Nanobody variants against the cobalamin biosynthesis protein CbiX

The starting design is a 121-residue nanobody (VHH) that sets all three CDR loops against the cobalamin (vitamin B12) biosynthesis protein CbiX from Pseudomonadota. CDR1 lies on helices, CDR3 mostly meets loops, and CDR2 spans the two. All structures and binding effects described here are computed, not measured.

Target sequence, possibly one domain of the protein: MSSTQKKAVVLFGHGARDPQWAEPMKRLQSILIGQLPNVQVELAFLELMAPSLPDTVDCMAQGGVTHIQVVPIFFGRGGHLKNDFPVIMAELKARHPGLNIEATSAVGQWDAVWQAIANEIVQQV

Starting design: QLQLVETGGGLVKPGGSLRLSCVVSGFSVRLYAMAWVRQAPGKELEWVSSIHALTGTIYYEDSVKGRFTISTDNAKNTLYLQMSSLKPEDTAVYYCAKSMAPLPDSTYTHWGQGTQVTVSS

The predicted pose of the binder on its target:
Amino acid sequence: MSSTQKKAVVLFGHGARDPQWAEPMKRLQSILIGQLPNVQVELAFLELMAPSLPDTVDCMAQGGVTHIQVVPIFFGRGGHLKNDFPVIMAELKARHPGLNIEATSAVGQWDAVWQAIANEIVQQV
Amino acid sequence: QLQLVETGGGLVKPGGSLRLSCVVSGFSVRLYAMAWVRQAPGKELEWVSSIHALTGTIYYEDSVKGRFTISTDNAKNTLYLQMSSLKPEDTAVYYCAKSMAPLPDSTYTHWGQGTQVTVSS
């Protein structure tokens, strides 16, 4: 195994025209930076906010990142996540053949996420 | 190296049509927001249209809606602007640009050299 790995996490969201859309993702980024001190943690967006996922990955590769974990911050598996995300991932892997790029499932598919939401709802009823 | 090369400009009478092409090398046009931006003589740069080919998102400046069509040919890695019903006020140098987002106020990271469009009697 390479001892020279430089790791990054990309929190990938849809984005929106309103810049406040990203505030929850910035909060998550801040938490993760505190918990992952040797891992670069960045935000990236599908289309309506900068930076895009392709731009983010291009920049990270130029900066010497060797391993990227993309985490889709989506509750549903709508058309963009189902249809567009795999194409983006395949083209980025082809563009950066020496880079290890992987993705988790979307956070909306994580039972632990839904349990945390449910716990909060229970406290508020 | 990232390069964007526009062609297809020229002189055309009012009501005429032109198709601008932007051949791109160094990145895939379908993965990034792309834009056409123009500059009339003595005027500031004006955003014309943007496309994100992968997601299918397309926007037009109000004065060109219904007259201009932005598109890509991913196999040729080429961005197009089909212009019809051209008016004298469309006279400008037209630039192809790689954009951070498909929005009018976006930052453009790479530009072509431009192609002149002149609409005149």

Numbering is sequential along each chain and follows no antibody scheme. In CDR1, binder Leu31 rests on target Ile88 and Glu91, and binder Tyr32 on target Pro54 and Asp55. In CDR2, binder His52, Thr55 and Thr57 gather around target Glu47. In CDR3, binder Pro102 and Leu103 cover target Leu48. Salt bridges join binder Arg30 to target Glu91 and binder Lys98 to target Asp55.

Each mutant is made from and compared with the reference, meaning the best design so far, which is initially the starting design.

Mutant 1. Per the model, binding moves sharply downward after mutation of binder threonine 55 to lysine. The threonine nestles against target Leu46, Glu47 and His80 and hydrogen-bonds to Glu47. Lysine might seem a good partner for that glutamate, but the mutant cannot be placed reliably on the target. The long side chain probably does not fit the space.

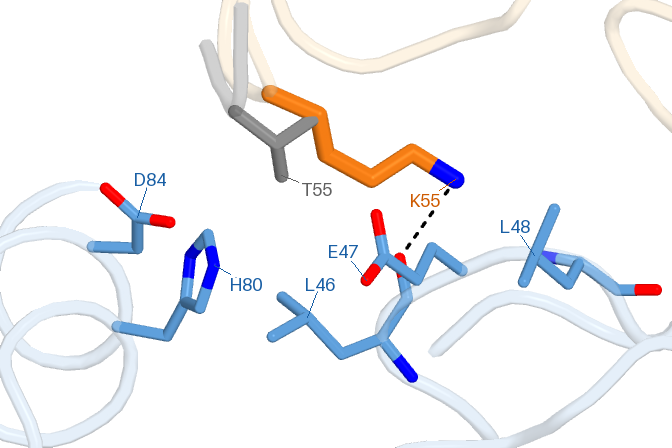
Binder threonine 55 (gray) to lysine (orange), with target Leu46, Glu47, Leu48, His80 and Asp84 in blue. Each close-up shows one of several predicted models, with close polar atoms joined by dashes; only those that persist from model to model count as bonds in the text.

Mutant 2. If binder serine 28 changes to asparagine, engagement with the target will likely stay about the same. This CDR1 serine only grazes target Glu91, whereas asparagine hydrogen-bonds to it. A surface hydrogen bond competes with water, which may be why it adds so little. The reference is unchanged.

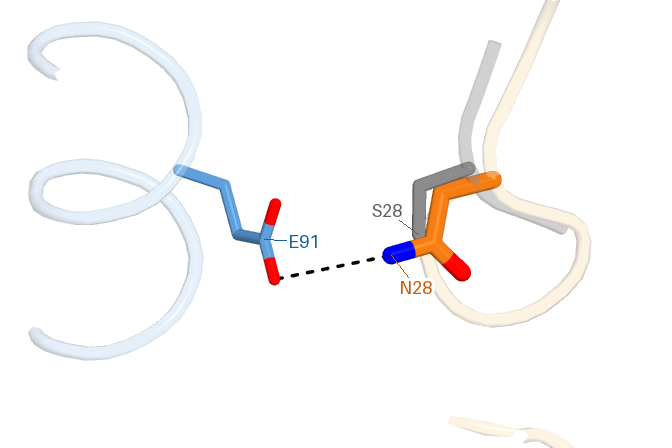
Binder serine 28 to asparagine, beside target Glu91.

Mutant 3. Against the reference, the binder with arginine 30 changed to glycine loses on predicted affinity. The side chain that forms the salt bridge to target Glu91 is gone, and no dependable binding position emerges. Glycine may also loosen CDR1, so the lost charge need not be the whole cause.

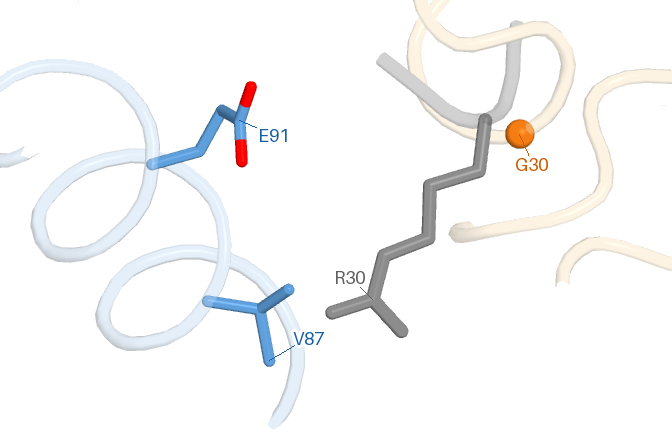
Binder arginine 30 to glycine, with target Val87 and Glu91.

Mutant 4. In the binder's CDR3, alanine 101 to threonine greatly strengthens predicted binding. Alanine only brushes target Glu47 and Leu48, while threonine settles against Leu48, Met49 and Ala50. The larger, branched side chain appears to fill a gap along this target loop. This mutant becomes the reference, and Thr101 is carried forward.

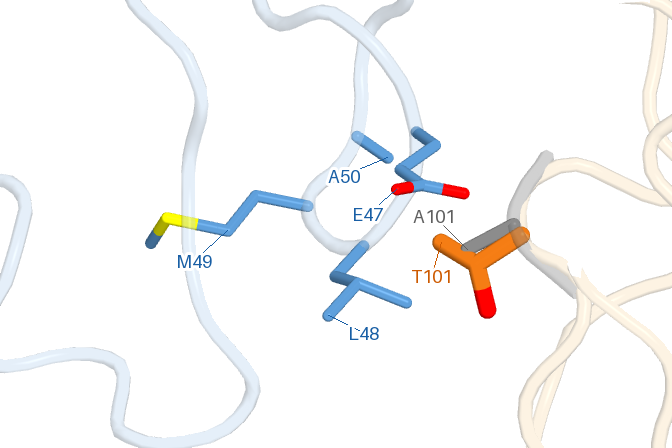
Binder alanine 101 to threonine, with target Glu47, Leu48, Met49 and Ala50.

Mutant 5. Modelled binding moves downward after mutation of binder serine 28 to tyrosine. In the current reference, the serine hydrogen-bonds to target Glu91. Tyrosine makes only glancing contact there, and binder Leu31 also loses its contact with target Ile88. The bulky ring seems to nudge CDR1 off its seat on the helix.

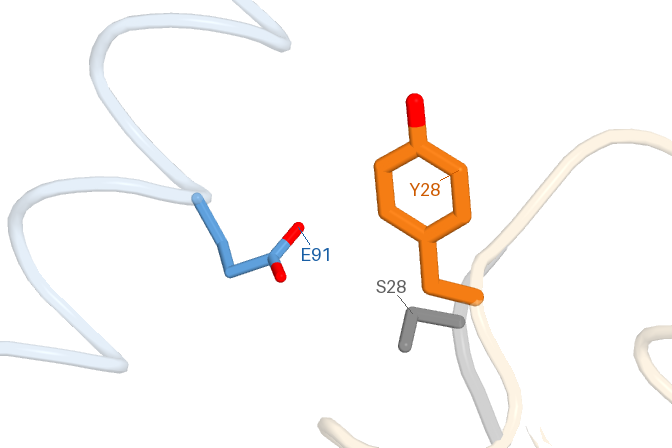
Binder serine 28 to tyrosine, beside target Glu91.

Mutant 6. If the binder takes on both threonine 55 to arginine and leucine 103 to aspartate, engagement will likely be severely impaired. Thr55 is bonded to target Glu47, and Leu103 lies against target Arg17 and Leu48. With both replaced, the binder's placement is uncertain, although each new charge has an opposite one nearby. Lost shape fit may outweigh charge pairing, but the two mutations' shares cannot be separated.

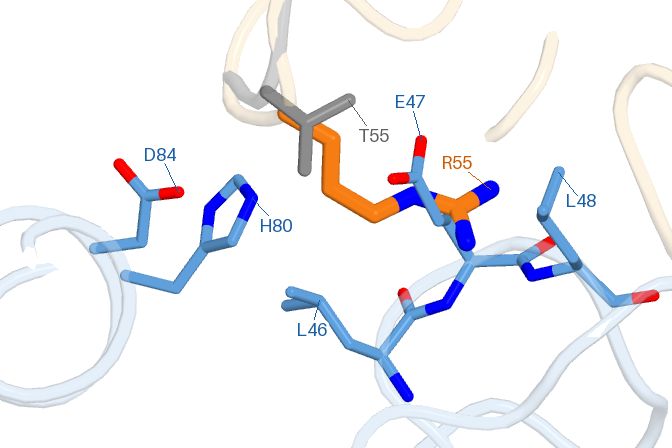
Binder threonine 55 to arginine, overlaid on the reference's pose, with target Leu46, Glu47, Leu48, His80 and Asp84.

Mutant 7. The binder with tyrosine 32 changed to leucine loses to the reference on computed affinity. The tyrosine lies on target Pro54 and Asp55 and hydrogen-bonds to Asp58. Leucine, shorter and without a hydroxyl, keeps no lasting contact. Binder Phe27 picks up contacts with target Pro54 and Arg95, which apparently do not compensate.

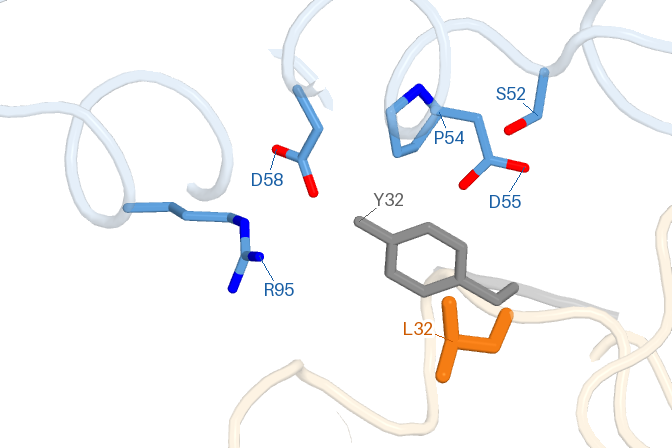
Binder tyrosine 32 to leucine, with target Ser52, Pro54, Asp55, Asp58 and Arg95.

Mutant 8. In the binder's CDR2, threonine 55 to serine weakens predicted binding. Serine still touches and hydrogen-bonds to target Glu47, but gives up Leu46 and His80. The residues differ by a methyl group, so that methyl probably supplies useful packing. Taken with the lysine result, this suggests a niche closely sized for threonine.

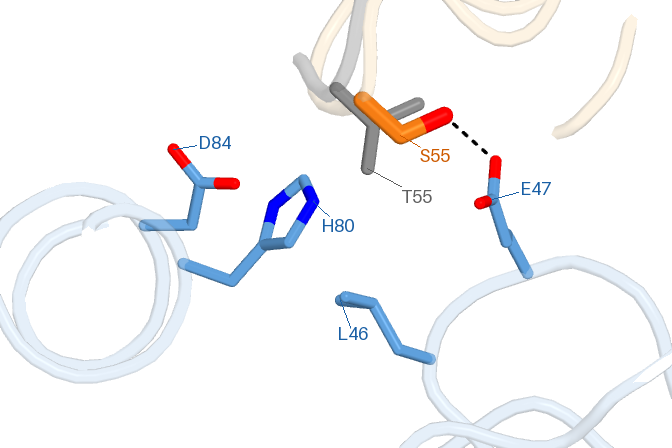
Binder threonine 55 to serine, with target Leu46, Glu47, His80 and Asp84.

Mutant 9. According to the model, binding falls after mutation of binder tyrosine 59 to isoleucine. This CDR2 tyrosine only skims target Leu48, and isoleucine has no persistent contact. So small a change in contacts does not explain the loss.

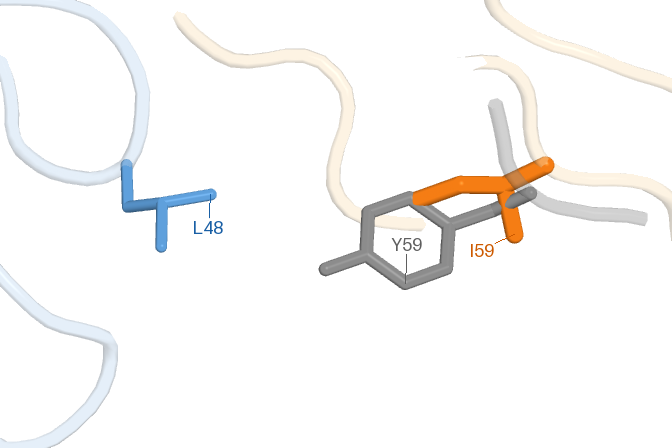
Binder tyrosine 59 to isoleucine, near target Leu48.

Mutant 10. If binder leucine 54 changes to tyrosine, engagement will likely be impaired. Leucine fits against Asp84, Val87 and Ile88 on a target helix. Tyrosine keeps Ile88 and reaches Leu46 but leaves the other two, while binder Tyr32 gains a hydrogen bond to target Arg95. A compact aliphatic side chain seems to match this helix face better than a long, flat ring.

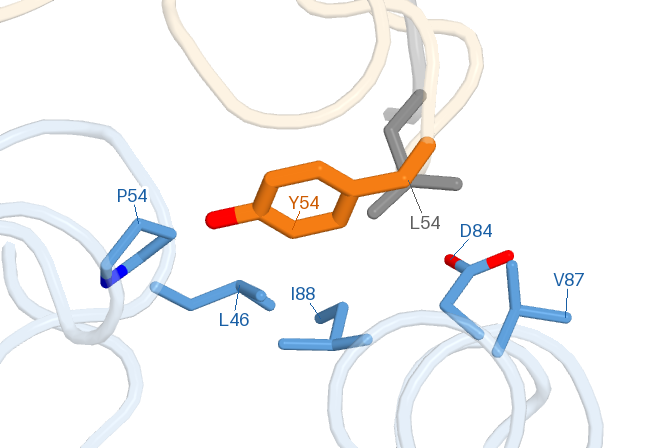
Binder leucine 54 to tyrosine, with target Leu46, Pro54, Asp84, Val87 and Ile88.

Mutant 11. Against the reference, the binder combining histidine 52 to phenylalanine with methionine 100 to proline loses heavily on predicted affinity. His52 leans on target Glu47 and Met100 on target Ala50, but the mutant yields no trustworthy complex. Phenylalanine removes a polar group beside an acid, and proline restricts the CDR3 backbone. Either or both could be responsible.

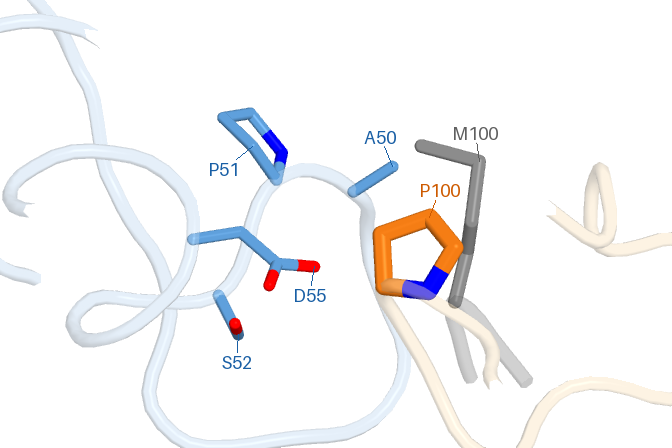
Binder methionine 100 to proline, with target Ala50, Pro51, Ser52 and Asp55.

Mutant 12. In the binder's CDR1, glycine 26 to glutamate together with arginine 30 to tyrosine weakens modelled binding. Position 26 keeps its backbone hydrogen bond to target Arg95. Arg30 only lightly meets target Val87 and Glu91 in this reference, and the new tyrosine rests on Val87. However, binder Ser28 loses its hydrogen bond to target Glu91. That may contribute, though neither mutation can be singled out.

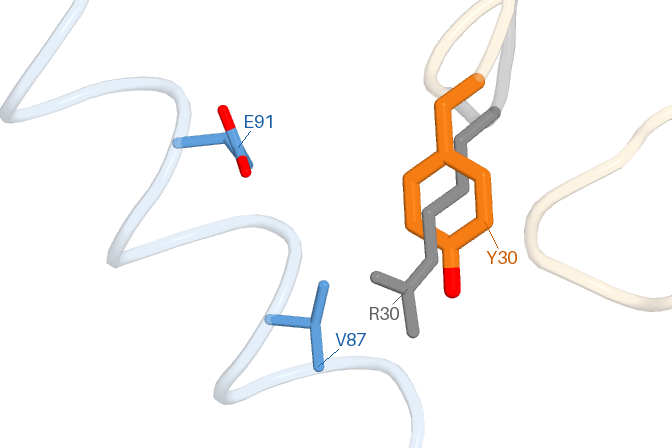
Binder arginine 30 to tyrosine, with target Val87 and Glu91.

Mutant 13. Per the model, binding drops steeply after the binder mutations serine 28 to tyrosine and leucine 103 to lysine. Ser28 bonds to target Glu91 and Leu103 touches target Arg17 and Leu48, while the mutant has no reliable placement. Tyr28 alone costs less in mutant 5, so the lysine probably adds to the damage, perhaps by replacing nonpolar contact with a positive charge beside Arg17.

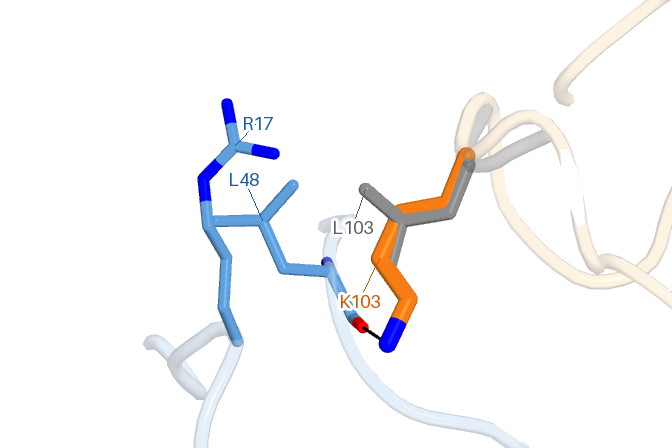
Binder leucine 103 to lysine, with target Arg17 and Leu48.

Mutant 14. If the binder takes on serine 99 to alanine and methionine 100 to alanine, engagement will likely be enhanced. Position 99 has no stable target contact before or after. Position 100 goes from resting on target Ala50 to just brushing Ala50 and Asp55. Elsewhere, binder Tyr59 now lies against target Arg17 and hydrogen-bonds to it. A trimmer CDR3 may let the binder settle differently, but the credit belongs to the pair. Both alanines join Thr101 in the new reference.

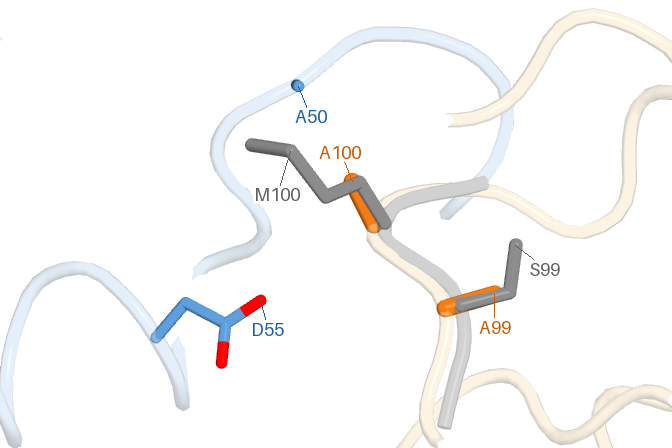
Binder serine 99 to alanine and methionine 100 to alanine, with target Ala50 and Asp55.

Mutant 15. The binder with tyrosine 32 changed to tryptophan loses by a wide margin on computed affinity. Both rings cover target Pro54 and Asp55, but tyrosine's hydrogen bonds to Asp58 and Arg95 give way to a bond with Asp55. Binder His52 also gains a hydrogen bond to the backbone of target Leu46. The tyrosine hydroxyl can both donate and accept, while the indole nitrogen only donates, which may explain why the new bonds are poor substitutes.

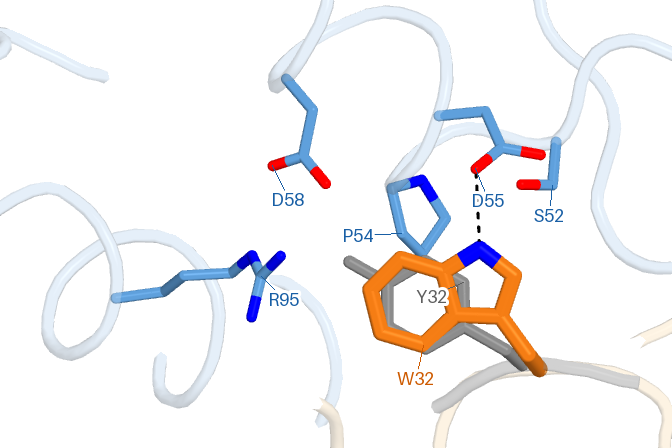
Binder tyrosine 32 to tryptophan, with target Ser52, Pro54, Asp55, Asp58 and Arg95.

Mutant 16. In the binder's CDR1, leucine 31 to histidine greatly weakens predicted binding. Leucine sits against target Ile88 and Glu91, whereas the histidine mutant finds no convincing position on the target. A polar, flat ring is probably ill suited to the largely nonpolar patch around Ile88.

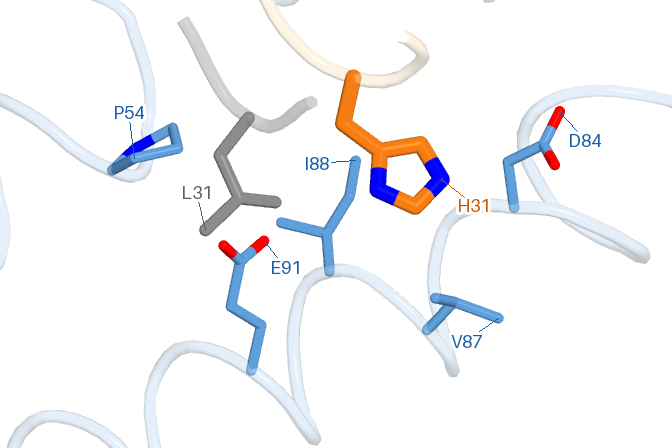
Binder leucine 31 to histidine, with target Pro54, Asp84, Val87, Ile88 and Glu91.

Mutant 17. Modelled binding moves upward after mutation of binder leucine 31 to isoleucine. Isoleucine retains target Ile88 and Glu91 and adds Pro54 and Leu92. It matches leucine in size but branches closer to the backbone, which seems to fit the nonpolar surface between the helices more fully. This mutant becomes the reference.

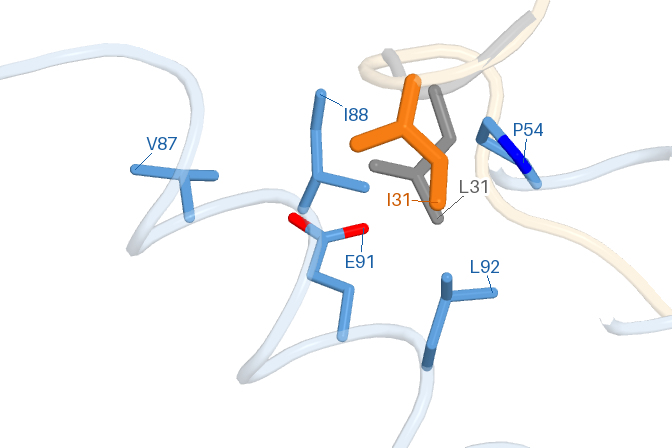
Binder leucine 31 to isoleucine, with target Pro54, Val87, Ile88, Glu91 and Leu92.

The best design overall is mutant 17, which carries leucine 31 to isoleucine, serine 99 to alanine, methionine 100 to alanine and alanine 101 to threonine. It is predicted to bind far better than the starting design, and its interface is modelled with confidence.

Final design: QLQLVETGGGLVKPGGSLRLSCVVSGFSVRIYAMAWVRQAPGKELEWVSSIHALTGTIYYEDSVKGRFTISTDNAKNTLYLQMSSLKPEDTAVYYCAKAATPLPDSTYTHWGQGTQVTVSS

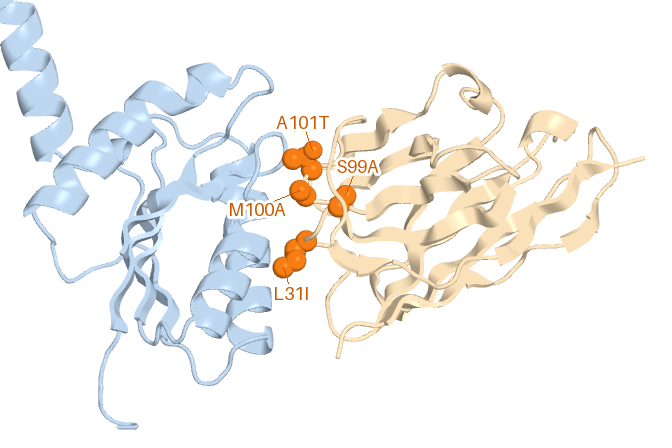
The final complex, with the target in pale blue, the binder in pale orange and the side chains that differ from the start as orange spheres.

On the target's helices, the predictions favor compact aliphatic side chains: binder Ile31 against target Pro54, Ile88, Glu91 and Leu92, and binder Leu54 against target Asp84, Val87 and Ile88. Binder position 32 does best with tyrosine, which covers target Pro54 while bonding to Asp58 and Arg95. Around these, the final design keeps binder Ser28 and Arg30 paired with target Glu91, binder Lys98 with target Asp55, and the backbone of binder Gly26 with target Arg95.

On the target's loops, they favor a close fit. Binder Thr55 combines packing with a hydrogen bond to target Glu47, supported by binder His52 and Thr57. Binder Thr101 lines target Leu48 to Ala50, and the nonpolar binder Pro102 and Leu103 cover Leu48. Alanines at binder positions 99 and 100 are favored as a pair, and tyrosine is preferred to isoleucine at 59.

The predictions argue against placing tyrosine at binder positions 28 or 54, histidine at 31 or glycine at 30, and against replacing Tyr32 or Thr55. They also discourage trading a well-fitted side chain for a charged one simply because the target has an opposite charge nearby.